User: A methionine, set beside a phenylalanine on a helix, marks this site on an SCP2 domain-containing protein from Actinomycetes.

The target is: MADTDPIAALGSADPKKLGRDEFVALLEQASELAASGAEVDLSSLEPQQFARLISRASDEQLKAVTARPELAERIFDELFRRMGEHYRPDRAKNTEAVVRWRINLNGSLKDGDSGDDSGVLRYECVLSEGTCTVHKSQEREPRVTVMIGPVEMLKLASNNASAPMLFMTGKLKVAGDVGFAAGLTKLFQIPQA

The starting binder, a 63-residue minibinder, is: GMTEKDLEMKEKFDRFEKAFDEYILYLSNGVPLSEETREELRDALENPDEYERFYEKFGGNNQ

This is the structural model for those sequences.
Amino acid sequence: MADTDPIAALGSADPKKLGRDEFVALLEQASELAASGAEVDLSSLEPQQFARLISRASDEQLKAVTARPELAERIFDELFRRMGEHYRPDRAKNTEAVVRWRINLNGSLKDGDSGDDSGVLRYECVLSEGTCTVHKSQEREPRVTVMIGPVEMLKLASNNASAPMLFMTGKLKVAGDVGFAAGLTKLFQIPQA
Amino acid sequence: GMTEKDLEMKEKFDRFEKAFDEYILYLSNGVPLSEETREELRDALENPDEYERFYEKFGGNNQ
């Protein structure tokens, strides 16, 4: 019984056994412990546990979580931090680029980098000297901008959806160097469940 | 180990992945699409749930 550790509860949870509100409450509890100064946060969840959690969650559950902007921001902050940590420098030592990510929490995607910031979480991944450094600003000139909805981003980052199918169906859009964007997944090692 | 159905699904998935690579070359470098590639891309656009299931079954960071 893990009645004092919401992260352990999150890591062992099976979303298929939870209702929508129970799933949201579980994630909020883990997130609120981090916000309250507890030393437990979403960063304690093992990568395989995250992938399994998303793999077993329904679209309704994922939509409910991402409909709360503060919760969504905490989740994506951690997700992008992990993305930077799983960068594969052996494949990217000569890569110099800025990849801008725009997570549109309102779900409507437009062609091109529209600049409409309402309901958009922003991340810039700076690939330089074999590292990936993540920033939340939009101050750098990007080689490519990826626009995606929040549910789709959760699935992409947990290997529960593929970038090619998201792109083909319009659920992921790219402005700029599309050839570079197509190779992005090879630059990161995304854990699988 | 794979069933005959699983093998058929894997072959279709692999054809799509190759077609998508050619599509990216078309978008980035203007390399013309073959008729075979156009057919594979159309099939994916017409059957998105089927191709998503291919990724659930065969997709992975290590492929």
């Amino acid at each position: 019984m893990a009645d004092t550790d919401p992260i352990a509860a999150l890591g062992s949870a099976d979303p298929k056994k939870l209702g929508r509100d129970e799933f949201v409450a579980l994630l909020e509890q883990a997130s609120e412990l981090a916000a309250s100064g507890a030393e437990v946060d979403l960063s304690s969840l093992e990568p395989q546990q995250f992938a399994r959690l998303i793999s077993r969650a329904s679209d309704e559950q994922l939509k409910a979580v991402t409909a709360r902007p503060e919760l969504a921001e905490r989740i994506f902050d951690e997700l992008f931090r992990r993305m930077g940590e799983h960068y594969r420098p052996d494949r990217a030592k000569n890569t110099e680029a800025v990849v801008r990510w725009r997570i549109n929490l309102n779900g409507s995607l437009k062609d091109g980098d529209s600049g409409d910031d309402s309901g958009v979480l922003r991340y810039e991944c700076v690939l330089s000297e074999g590292t990936c450094t993540v920033h939340k600003s939009q101050e750098r000139e990007p080689r490519v901008t990826v626009m995606i909805g929040p549910v789709e981003m959760l699935k992409l980052a947990s290997n529960n959806a593929s970038a090619p199918m998201l792109f083909m169906t319009g659920k992921l859009k790219v402005a700029g160097d599309v050839g570079f964007a197509a190779g992005l997944t090879k630059l990161f090692q995304i854990p699988q469940a | 180990g794979m069933t005959e159905k699983d093998l058929e699904m894997k072959e279709k998935f692999d054809r799509f992945e190759k077609a998508f690579d050619e599509y990216i070359l078309y978008l980035s470098n203007g390399v013309p699409l073959s008729e075979e590639t156009r057919e594979e891309l159309r099939d994916a656009l017409e059957n998105p749930d089927e191709y998503e299931r291919f990724y659930e079954k065969f997709g992975g960071n290590n492929q």

How does the binder meet that methionine?

Expert: It is the target's M168, and binder side chains from both helices gather around it. Every structure and binding outcome here is predicted, and none is measured. Each round makes swaps in the parent, the best binder so far.

User: True or false: F16->L, F20->I and S28->E would boost the binder's affinity.

Expert: False; predicted affinity drops sharply. In the parent's first helix, F16 rests on the target's P164, M165 and M168, F20 on P164, F167 and M168, and S28 grazes V178. The variant cannot be placed reliably. Smaller side chains may leave this greasy patch poorly covered, though the swaps cannot be separated.

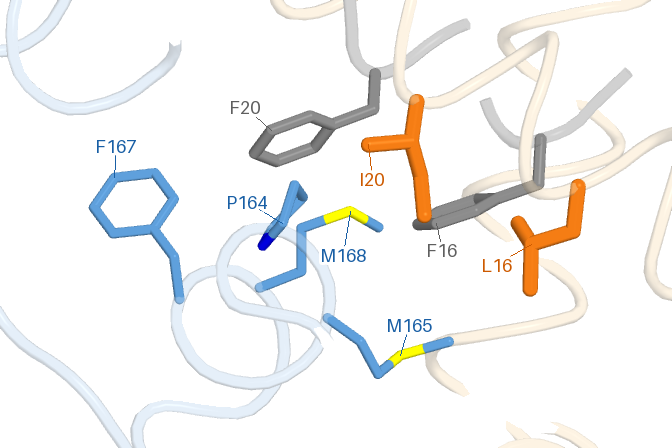
F16->L and F20->I beside target P164, M165, F167 and M168, with old side chains gray, new ones orange and target residues blue. The close-ups each come from a single predicted structure, whose polar contacts are dashed; the text counts only contacts that most of the models share.

User: Do F20->I, S28->R and L45->Y impair binding?

Expert: Yes, predicted binding is badly impaired, with no dependable pose. F20 again loses its ring, while L45, in the second helix, trades its fit against target M168 for something bulkier. Either could disturb the packing, as could a charge near target V178.

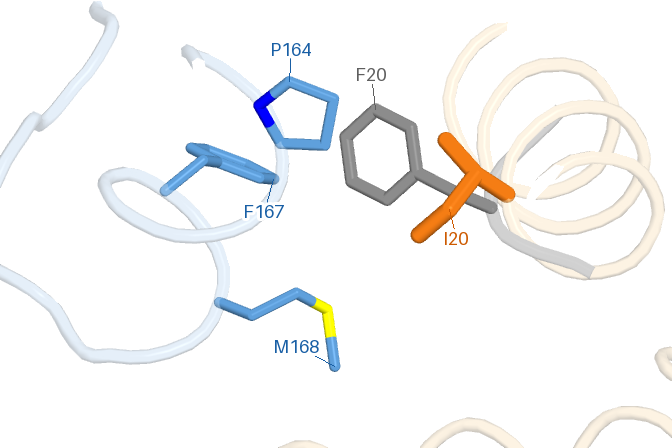
F20->I near target P164, F167 and M168, with the variant laid onto the parent's pose.

User: Would G59->P and N61->D hurt the binder's grip?

Expert: Yes, they are expected to weaken it. Both lie in the binder's tail. Position 59 brushes target N159 and Q192 before and after. N61 hydrogen-bonds to the backbone of target F188 and lies against Q189 and I190, whereas D61 holds no lasting contact, which may explain the decline.

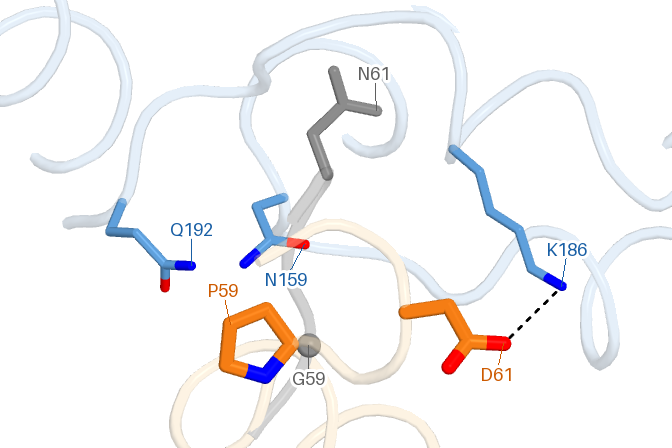
G59->P and N61->D near target N159, K186 and Q192, with the parent laid onto the new pose.

User: Do E8->I, G30->K and N61->L bring stronger binding than the parent's?

Expert: No; predicted binding roughly matches, and the parent stays. Positions 8 and 30 have no stable target contact either way. L61 gives up the contacts of N61 at no evident cost, so losing them probably isn't the whole explanation for the previous round.

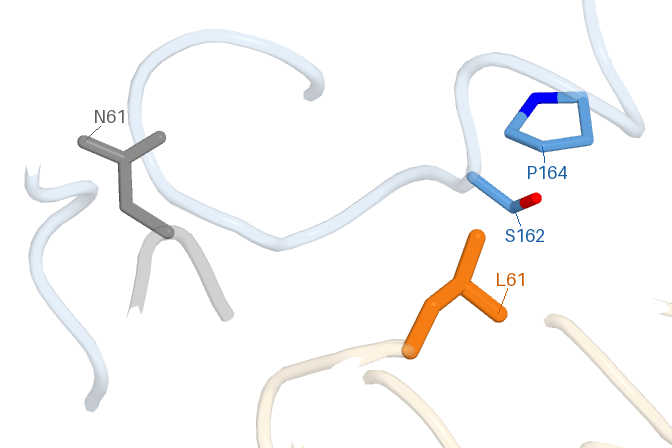
N61->L with target S162 and P164, the parent laid onto the new pose.

User: Characterise the effect of S28->L and Y51->W.

Expert: Strongly unfavourable: predicted binding suffers. Y51, in the second helix, lies against target M165, and S28 only skims V178. Both replacements are larger and may crowd the interface, but there is no trustworthy pose to show it.

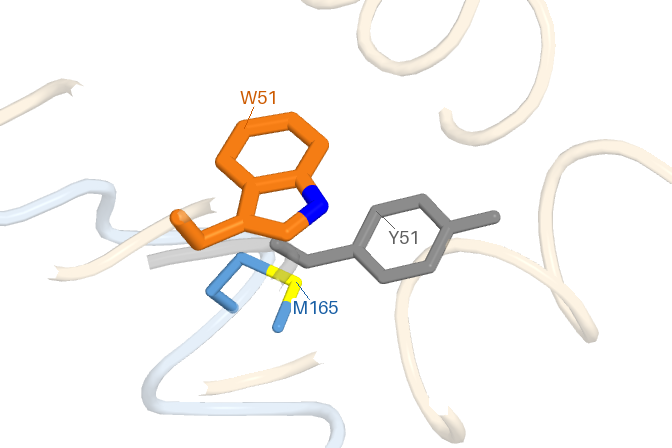
Y51->W beside target M165.

User: Does the variant with I24->R and S28->P bind less or more avidly than the parent?

Expert: Far less avidly, by prediction, and its position is uncertain. I24 makes a nonpolar contact with target A182, an awkward setting for a long, charged arginine. Proline at 28 could also distort the end of the first helix.

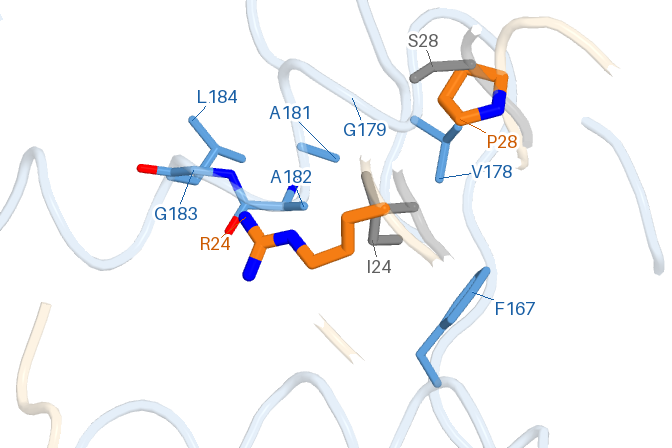
I24->R and S28->P laid onto the parent's pose, near target F167, V178, G179 and A181 through L184.

User: True or false: F16->M, Y23->H and L45->A would raise affinity.

Expert: False; computed affinity falls steeply, and no clear pose emerges. All three original residues touch target M168, with Y23 also meeting F167. A flexible methionine, a more polar histidine and a tiny alanine plausibly loosen the hydrophobic cradle around M168.

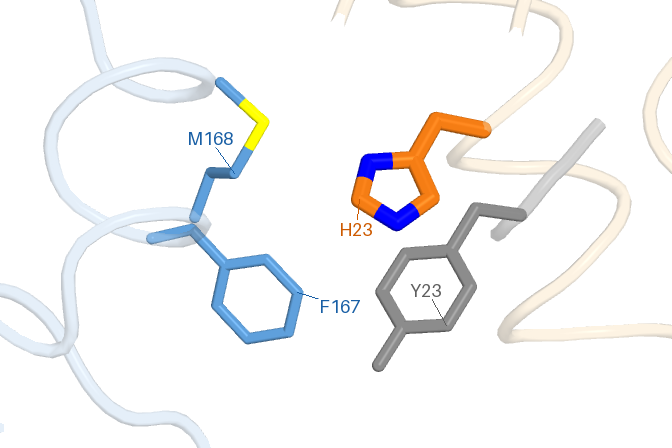
Y23->H beside target F167 and M168.

User: Do L7->K, G60->S and N61->L impair binding?

Expert: No, they improve predicted binding, and this becomes the parent. Position 7 stays off the target, and S60 loses the light touch of G60 on N159 and Q192. L61 drops the hydrogen bond to F188, but lies against I190 and bonds through its backbone to target R91. N61->L brought no gain in round 4, so the accompanying swaps seem to matter.

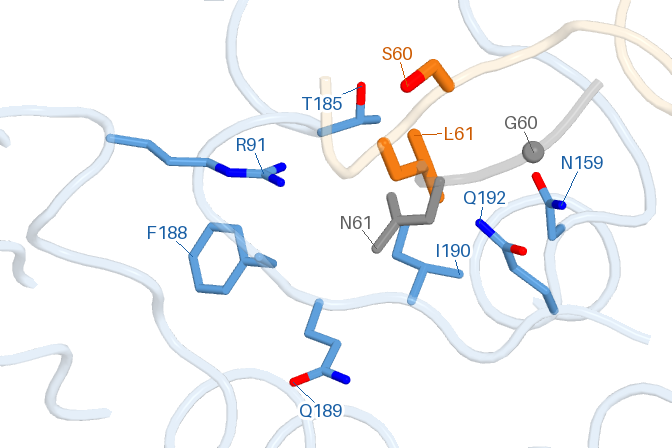
G60->S and N61->L with target R91, N159, T185, F188, Q189, I190 and Q192.

User: Would L61->N and N62->D hurt the grip?

Expert: No, predicted binding holds about steady, and the parent is kept. Position 61 leaves target R91 and I190 and just grazes Q192. Position 62 exchanges a hydrogen bond to R91 for a salt bridge with R88. The new charge pair may offset the losses, or these tail contacts may count for little.

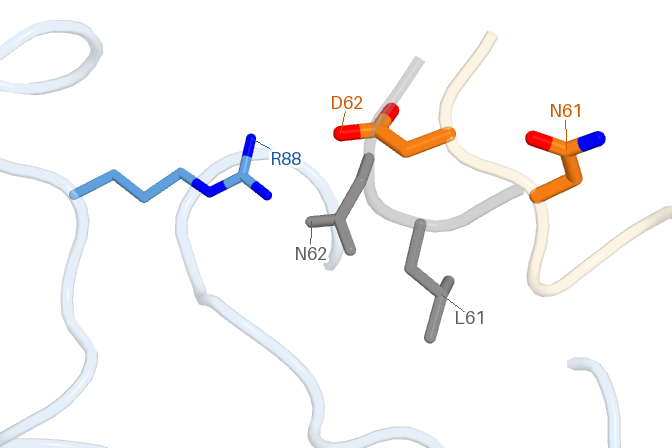
L61->N and N62->D with target R88, the parent laid onto the new pose.

User: Do F16->D and N62->Q bring stronger binding?

Expert: No, modelled binding weakens greatly, leaving no reliable pose. In this parent, F16 sits on target M165 and N62 hydrogen-bonds to R91. Glutamine is a mild change, so the likelier cause is aspartate, whose charge is costly to bury against methionine.

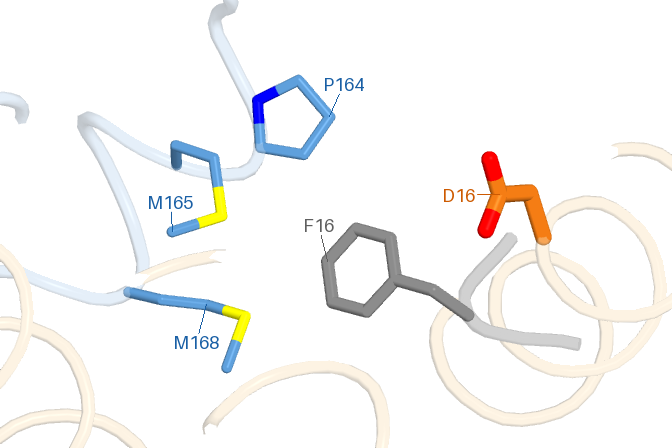
F16->D laid onto the parent's pose, near target P164, M165 and M168.

User: What is the effect of F16->M, L27->Q and L61->M?

Expert: Very unfavourable in the prediction, which cannot settle on a pose. F16 loses its ring against target M165, and L61 changes beside I190. L27, late in the first helix, covers target F167 and V178, and neither side chain can satisfy a glutamine's polar amide.

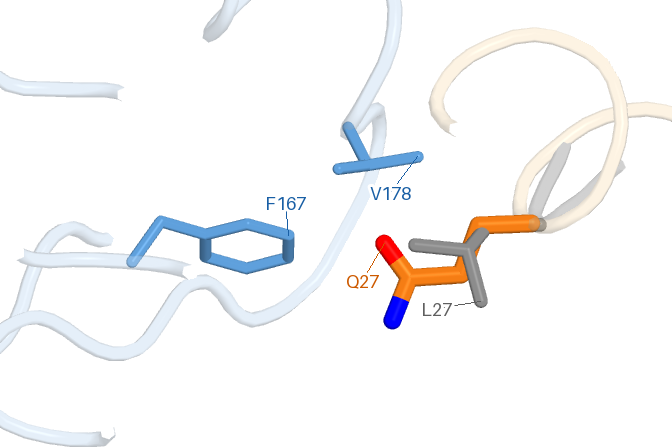
L27->Q laid onto the parent's pose, beside target F167 and V178.

User: With I24->L, Y51->W and L61->I, is binding less or more avid?

Expert: Much less avid, as computed, with no credible placement. In the parent, I24 meets target V178 and A182, Y51 meets M165, and L61 meets I190. The swaps all stay hydrophobic, so shape may matter. Y51->W also appears in round 5's loss, making it a suspect, though it is never tested alone.

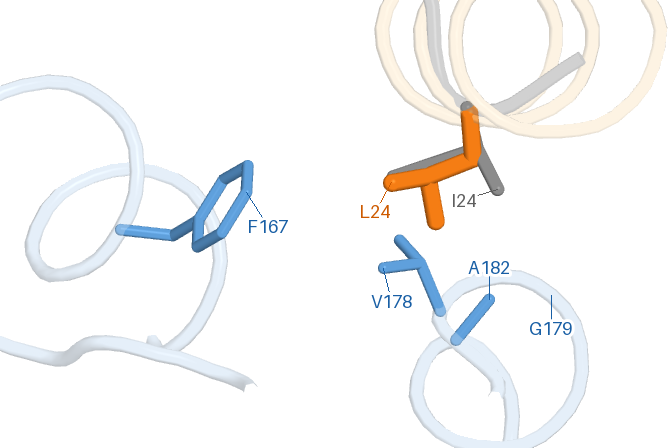
I24->L beside target F167, V178, G179 and A182.

User: True or false: M2->L, D6->E and P48->S would boost affinity.

Expert: True, predicted affinity rises, and this is the new parent. Positions 2 and 6 stay clear of the target. P48 brushes M165, while S48 brushes T169 as well. The pose shifts: binder F13 now rests on target S162, E52 forms a salt bridge with K171, and Y55 hydrogen-bonds to N159. Lost are I24 on V178, A44 on M165 and the bond from E52 to the S162 backbone. Removing proline may let the second helix settle differently, but no swap is isolated.

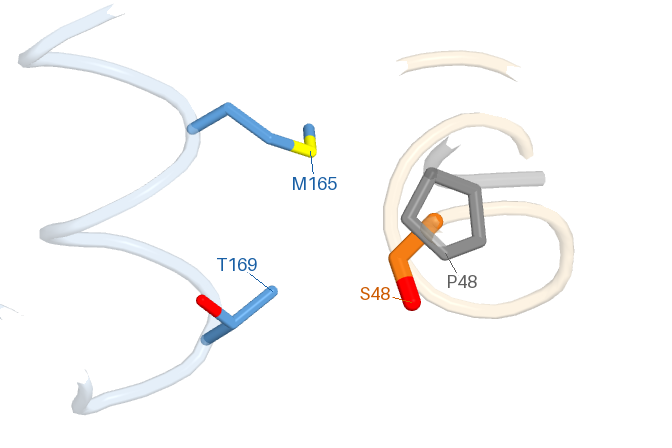
P48->S beside target M165 and T169.

User: Do G59->P and L61->D impair binding?

Expert: No, predicted binding improves, and both are carried forward. G59's backbone hydrogen bond to target N159 gives way to proline resting on that residue, and S60 now supplies a backbone bond there. L61 has no stable contact in the parent, and D61 only grazes Q192. Binder N62 gains a bond to the T185 backbone and leans on I190. Proline may steady the tail. Yet P59 and D61 fare worse in round 3, so their value seems to depend on the surrounding sequence.

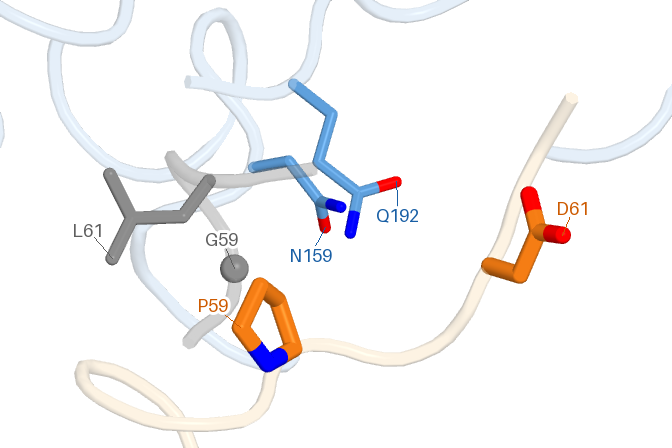
G59->P and L61->D with target N159 and Q192.

User: Would F16->I, P59->Y and D61->L hurt the grip?

Expert: Yes, the modelled grip weakens severely, and the pose is unresolved. F16 spans target P164, M165 and M168, which a shorter, branched isoleucine may fail to do. The tail also loses its proline against N159 and its aspartate near Q192, so the cause could be shared.

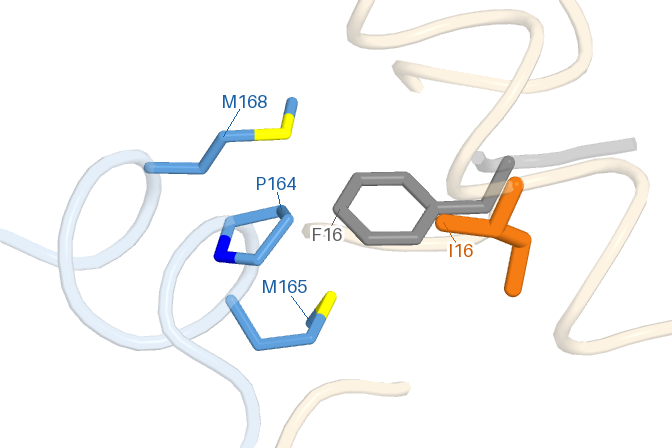
F16->I beside target P164, M165 and M168.

User: Do F20->L, E56->V and S60->G bring stronger binding?

Expert: No, predicted binding is far weaker, with no firm pose. Leucine offers less surface than F20 to target P164, F167 and M168. Valine cannot keep the salt bridge from E56, in the second helix, to target K155. Glycine may loosen the backbone where S60 bonds to N159.

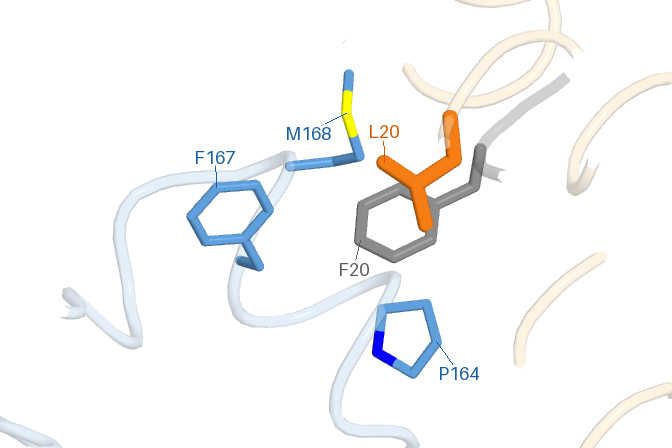
F20->L beside target P164, F167 and M168.

User: Characterise the effect of F20->Y and E52->D.

Expert: Strongly unfavourable: predicted binding suffers and the placement is unreliable. Tyrosine keeps the ring but may push a hydroxyl into the nonpolar surroundings of target P164, F167 and M168. Aspartate keeps the charge of E52 but may be too short to reach target K171. Either could be responsible.

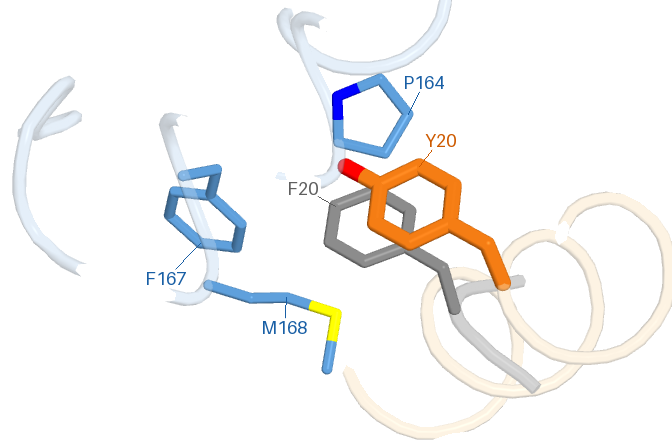
F20->Y beside target P164, F167 and M168.

User: Which design comes out best, and what does this target want?

Expert: The round 14 design, predicted to bind far better than the start through a confidently modelled interface. It carries M2->L, D6->E, L7->K, P48->S, G59->P, G60->S and N61->D.

Its sequence is: GLTEKEKEMKEKFDRFEKAFDEYILYLSNGVPLSEETREELRDALENSDEYERFYEKFPSDNQ

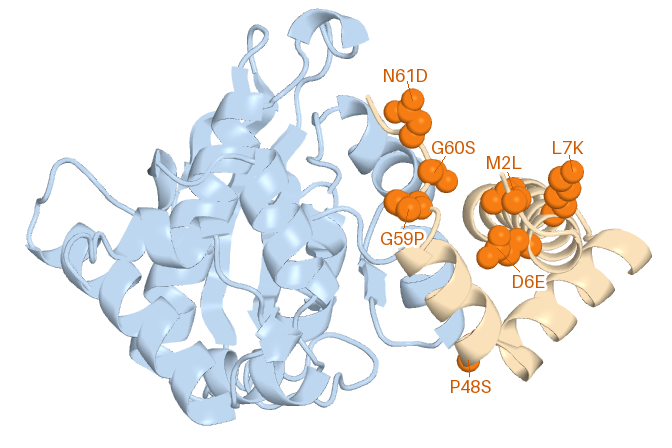
The whole final complex, with the target pale blue, the binder pale orange and side chains that differ from the start as orange spheres.

The predictions favor a close hydrophobic fit over target P164, M165, F167 and M168. The binder supplies phenylalanines at 13, 16 and 20, tyrosines at 23 and 51, and leucines at 27, 41 and 45, with I24 on target A182. Around that core, they favor glutamates at 52 and 56 facing target K171 and K155, and Y55, P59 and S60 gathered at N159. The tail is more forgiving, with N62 reaching target R88, T185 and I190.

They disfavor shrinking, enlarging or adding polarity to the core. Every variant that alters F16 or F20 fares far worse, as does every one that alters S28, although always alongside other swaps. The predicted gains come from changes at the edge of the interface and beyond it, with the core residues kept.